Fitting a minibinder to a Bacteroidales transcriptional repressor

The target was a transcriptional repressor from Bacteroidales, or possibly one domain of it. Its site consisted mainly of two neighbouring stretches of chain, in each of which a loop led into a helix. The binder, a minibinder of 78 residues, met this surface chiefly with its strands. All structures and binding outcomes described here were computed, and none came from a measurement.

Target sequence: MDDDRFFDDNRLTDMMHRCGIRPSVNRLAVLSFVANRRTHPSADEIFTELQNKFPTLSRTTVYNTLHTLAAAELLRELEIESGNRHYDLAPQPQHSHFICRRCSRIFDMPIPENLSGNTTPGFMIDSVELYFKGICPDCISIKKQ

Starting binder sequence: NDDPIRQLTVILVDVDDRHEILAVFEASLREGRRLARRVARRLGAVSIVEKRFPGFTAIEIRLPDGSEIIFEAPPLPQ

In one stretch of the target, the loop residues T56, L57 and S58 led into a helix carrying R59, T60, T61, Y63 and N64. In the other, R22 and S24 preceded a helix carrying N26. The starting binder faced the first mainly with strands 3 to 5, and the second with D16 and D17. Its H19 spanned both, hydrogen bonding to the target's N26 and T61.

The first round changed F to L at position 56, on binder strand 4, and E to W at position 72, on strand 5. The variant ranked far worse than the starting design. F56 had rested against the target's R59, T60 and Y63, while E72 had lain along S58 and R59 and hydrogen bonded to T60 and to the backbone at the start of the helix. The variant could not be placed reliably on the target. Losing either the phenyl ring or the carboxylate might have been responsible, and the starting design remained the running best.

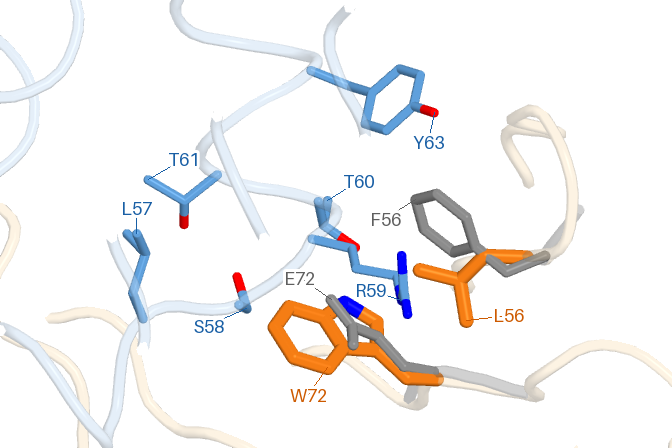
F to L at position 56 and E to W at position 72 are overlaid on the earlier pose, with old side chains gray, new ones orange and target residues, including R59, T60 and Y63, blue. These views use one predicted model apiece and draw its polar contacts as dashes; only those that persist from model to model count as bonds in the text.

The second round changed E to D at position 72 and P to E at position 74, both on strand 5, and computed binding went up. The shorter D72 hydrogen bonded to the target's S58 and T60 and to the backbone of R59. Where proline had made no lasting contact, E74 formed a salt bridge with R59. Carboxylates generally suit the start of a helix, where backbone NH groups lack partners, and the nearby arginine offered a complementary charge. Either mutation could have supplied the gain, and both were carried forward in the new running best.

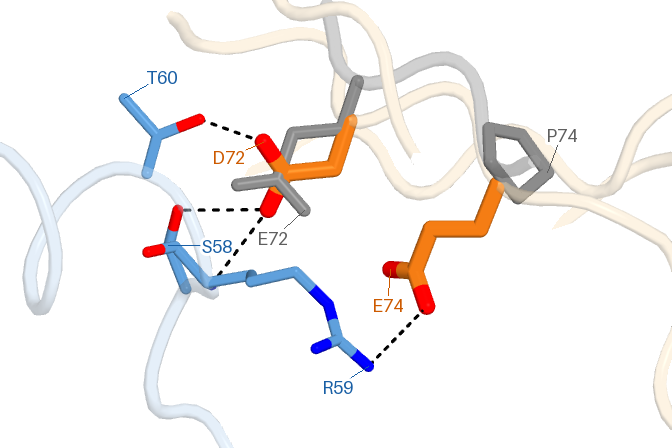
E to D at position 72 and P to E at position 74 are shown with target residues S58, R59 and T60.

Next came A to L at position 58, on strand 4, which scored far below the running best. The alanine methyl group had sat against the target's T60, and with leucine no dependable binding arrangement emerged. Since the binder's F53, F56, E60 and I70 also surrounded that threonine, there was probably no room for a larger side chain.

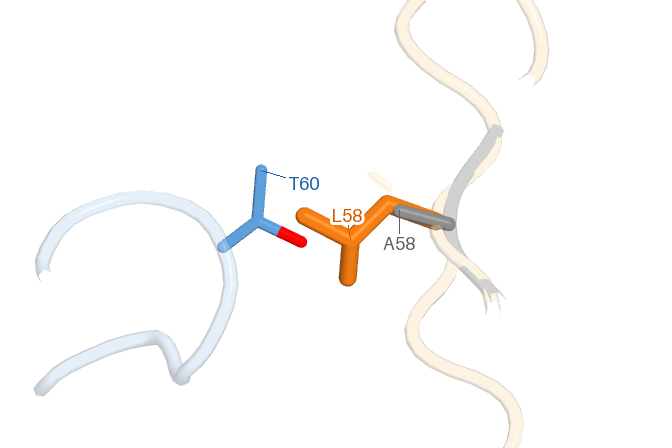
A to L at position 58 is overlaid on the earlier pose beside target residue T60.

With F to V at position 56 in the fourth round, predicted affinity fell sharply. Valine still touched the target's R59 and Y63 but no longer reached T60. Elsewhere, the binder's H19 lost its packing against L57 and S58, and its E60 no longer leaned on T60, although P54 gained a backbone hydrogen bond to Y63. The broad phenyl ring appeared to help seat the whole interface in a way that a smaller aliphatic group could not.

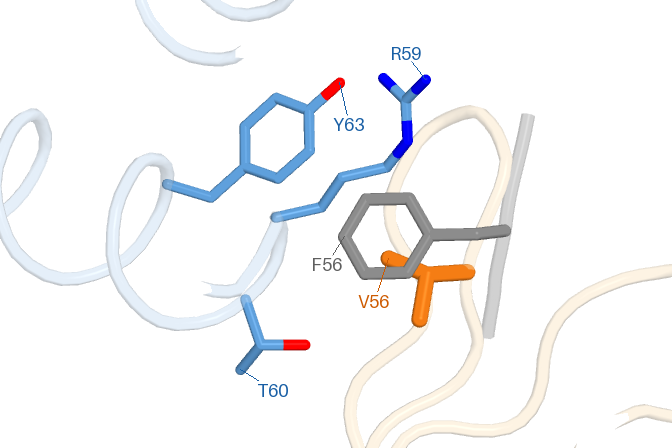
F to V at position 56 is shown with target residues R59, T60 and Y63.

The fifth round changed P to V at position 54, in the loop between strands 3 and 4, and the variant ranked worse. Proline had lain against the target's Y63, whereas valine only grazed Y63 and G83. Proline rings often stack well on aromatic side chains, and this one may also have held the loop in shape.

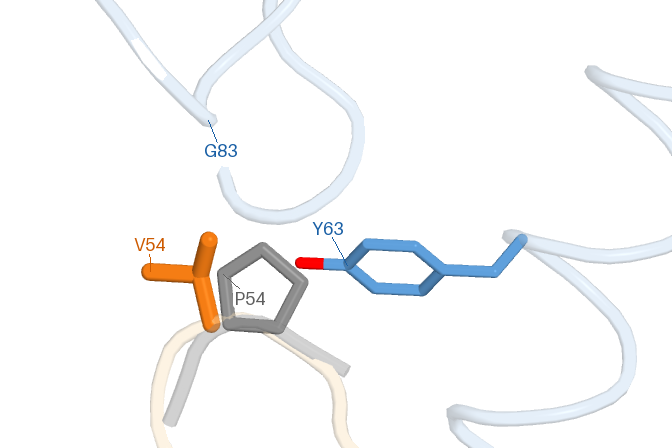
P to V at position 54 is shown with target residues Y63 and G83.

The sixth round combined F to H at position 53, on strand 3, with P to S at position 54. Computed binding went down steeply. F53 had covered the target's T60 and Y63, with P54 beside it on the tyrosine, and the new pair left the binder's placement uncertain. Making this nonpolar patch polar was a plausible cause, though the share of each mutation was unknown.

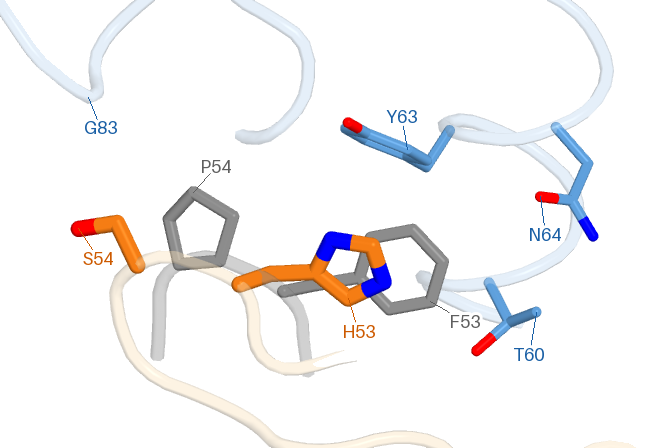
F to H at position 53 and P to S at position 54 appear with target residues T60, Y63, N64 and G83.

In the seventh round, E to D at position 74 scored about level with the running best. Aspartate kept the salt bridge to the target's R59, suggesting that the flexible arginine could accommodate either length of acid. The running best retained E74.

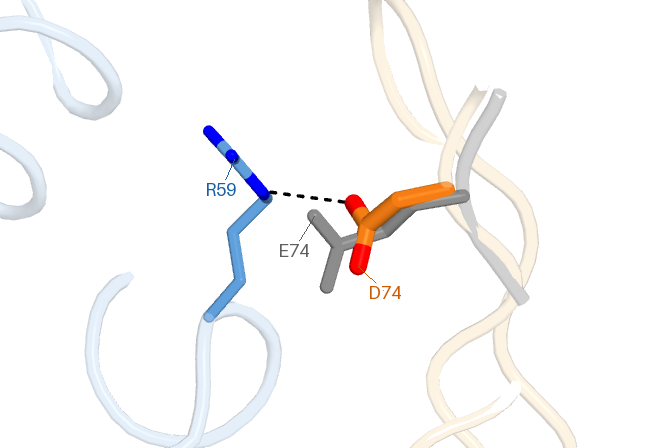
E to D at position 74 is shown with target residue R59.

The eighth round changed I to A at position 21, on strand 2, and E to A at position 60, on strand 4. The result was far inferior by the score. I21 had packed against the target's T56, which alanine scarcely reached. The binder's E60 had touched the target's T60 and hydrogen bonded to N64, whereas A60 had no consistent partner. Both truncations removed contacts, so the loss could not be assigned to one alone.

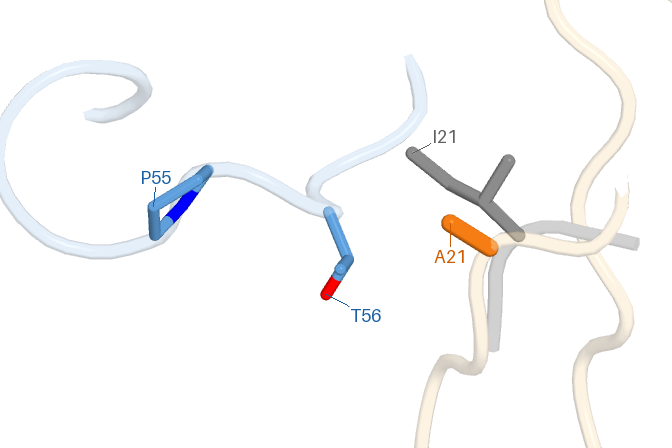
I to A at position 21 is shown with target residues P55 and T56.

When the ninth round paired F to L at position 53 with E to N at position 60, predicted affinity fell a long way. No trustworthy model of the complex remained to compare with the earlier contacts to the target's T60, Y63 and N64. Leucine lacks the flat face of phenylalanine, and asparagine is shorter than glutamate and uncharged. Either difference might have loosened the fit along the helix.

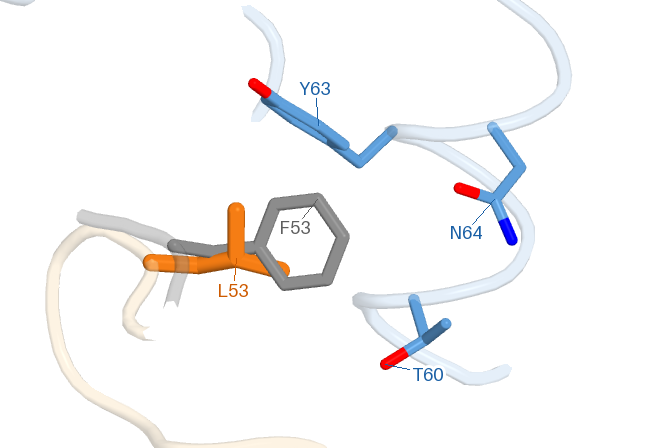
F to L at position 53 is shown with target residues T60, Y63 and N64.

The tenth round introduced D to P at position 17, on strand 2, and I to L at position 70, on strand 5, and the variant ranked far worse. D17 had hydrogen bonded to the target's S24 and N26 and also made a backbone hydrogen bond with N26. Proline, which has neither a polar side chain nor a backbone NH, merely rested on S24, and the neighbouring D16 lost its salt bridge to the target's R22. L70 touched T60 as isoleucine had. The contacts pointed toward position 17, although the round did not isolate it.

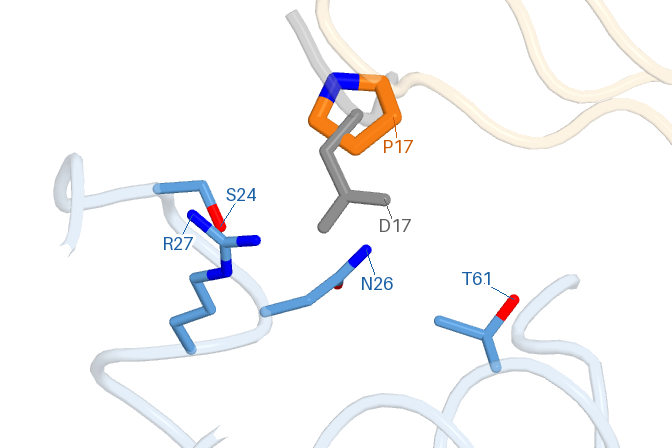
D to P at position 17 is shown with target residues S24, N26, R27 and T61.

In the eleventh round, F to Y at position 53 and D to N at position 72 together scored far below the running best. The binder could no longer be positioned with confidence. The added hydroxyl may have fitted poorly where F53 had met the target's T60 and Y63, or the neutral amide may have been a poor substitute for the carboxylate at S58, R59 and T60.

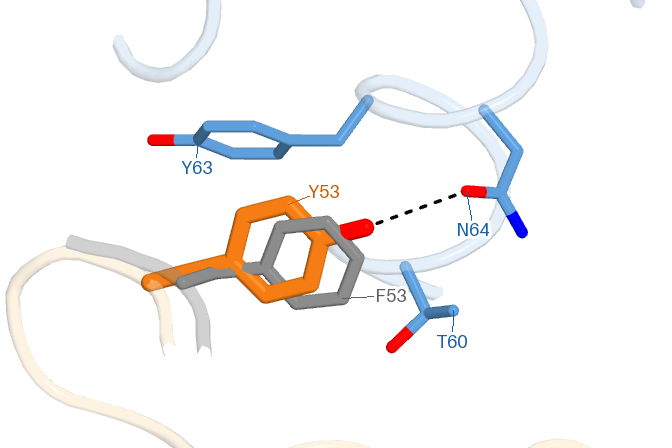
F to Y at position 53 is shown with target residues T60, Y63 and N64.

The twelfth round changed D to E at position 16, in a loop, and A to H at position 58. Computed binding went down greatly. D16 had paired with the target's R22 and A58 had touched T60, but the variant's contacts were too uncertain to read. Crowding by histidine would agree with the earlier leucine result, although an effect of the longer acid could not be excluded.

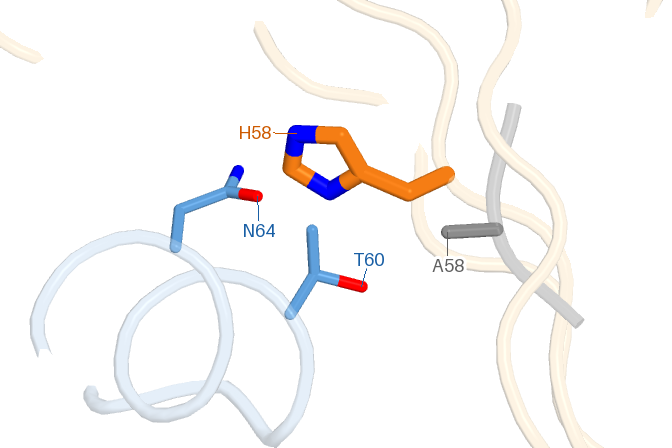
A to H at position 58 is shown with target residues T60 and N64.

The thirteenth round, P to D at position 54 with F to A at position 56, gave a design far inferior by the score. The original residues had between them covered the target's R59, T60 and Y63, and without them no convincing complex was predicted. Both positions had already proved sensitive alone, so lost packing around the tyrosine was a reasonable explanation.

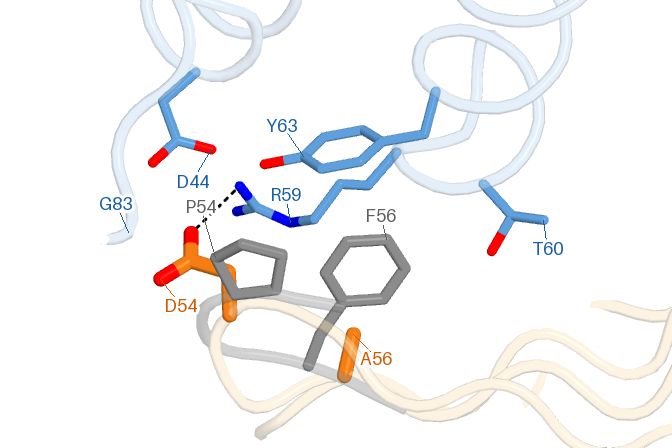
P to D at position 54 and F to A at position 56 appear with target residues including R59, T60 and Y63.

The fourteenth round changed I to F at position 11, on strand 1, and predicted affinity rose sharply. Isoleucine had reached only the target's S58, whereas phenylalanine lay across T56, L57 and S58. The larger, flatter side chain probably filled open space over this loop. As the only mutation, it accounted for the gain, and it joined D72 and E74 in the running best.

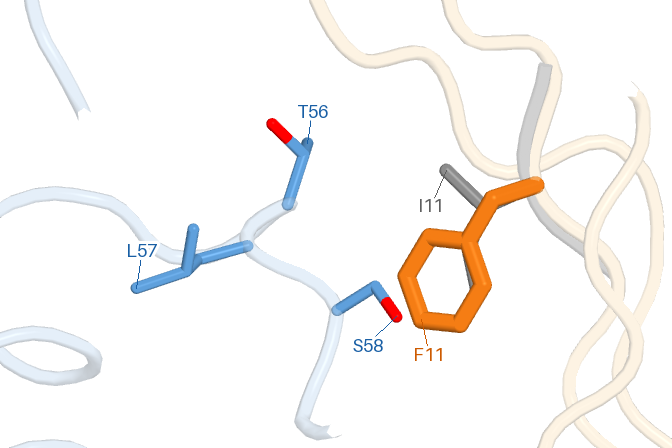
I to F at position 11 is shown with target residues T56, L57 and S58.

In the fifteenth round, D to T at position 17 ranked far worse than the new running best. Threonine kept the hydrogen bonds to the target's S24 and N26 and even added packing against N26, so the contacts did not explain the result. The missing negative charge may have mattered near the target's R22 and R27.

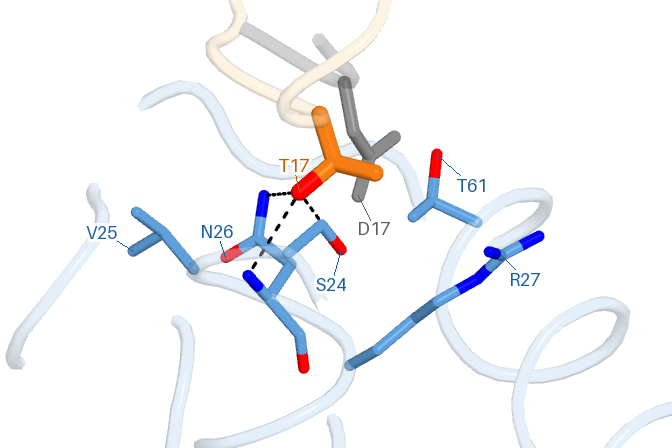
D to T at position 17 is shown with target residues including S24, N26 and R27.

The sixteenth round combined I to E at position 21 with I to L at position 70, and the variant scored below the running best. Glutamate only brushed the target's T56, where isoleucine had packed, while L70 stayed against T60. The binder also lost the backbone hydrogen bond between its H19 and T56, and the contact of its F53 with T60. A charged group may have suited T56 poorly, but leucine was never tried alone at position 70 and could have contributed.

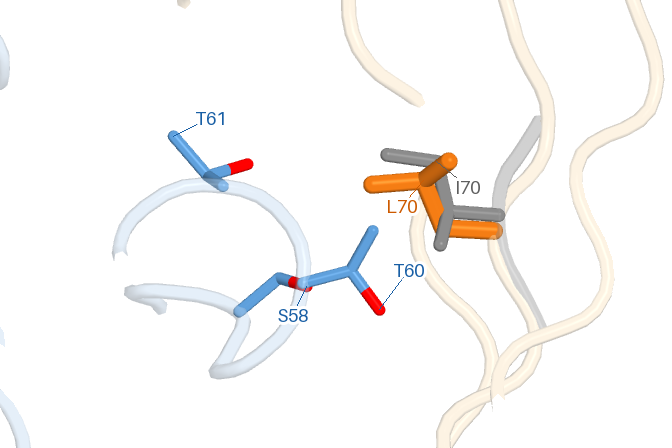
I to L at position 70 is shown with target residues S58, T60 and T61.

The best design overall came from the fourteenth round and ranked far better than the start, with a confidently predicted interface. It carried I to F at position 11, E to D at position 72 and P to E at position 74.

Final binder sequence: NDDPIRQLTVFLVDVDDRHEILAVFEASLREGRRLARRVARRLGAVSIVEKRFPGFTAIEIRLPDGSEIIFDAEPLPQ

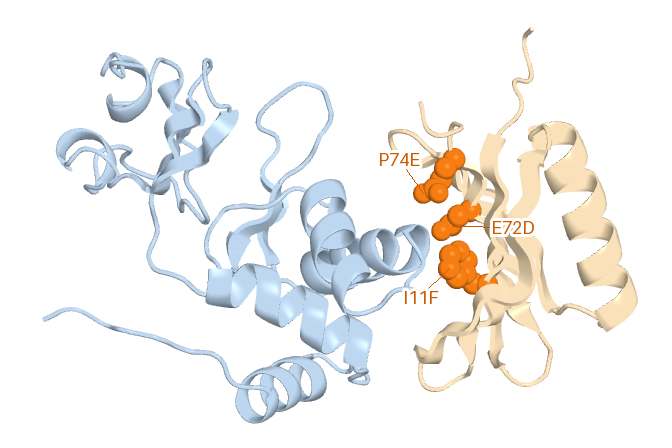
The whole final complex is shown with the target pale blue, the binder pale orange and the changed side chains at positions 11, 72 and 74 as orange spheres.

The predictions favored a binder that enclosed the target's T60 and Y63 in a close, largely nonpolar patch, with phenylalanine at positions 53 and 56, proline at 54, a small alanine at 58 and isoleucine retained at 70. Over the target loop from T56 to S58 they favored an aromatic ring at position 11, alongside H19 and I21. Polar groups bordered this packing. Aspartate at 72 met the start of the helix, an acid of either length at 74 faced R59, aspartates at 16 and 17 engaged R22, S24 and N26, and K51 and E60 hydrogen bonded to N64. The clearest things to avoid, by the predictions, were bulk at position 58, a small aliphatic group at 56, and loss of the proline at 54 or the aspartate at 17. Replacing I21, F53, E60 or D72 also appeared unfavorable, though only on the evidence of paired mutations.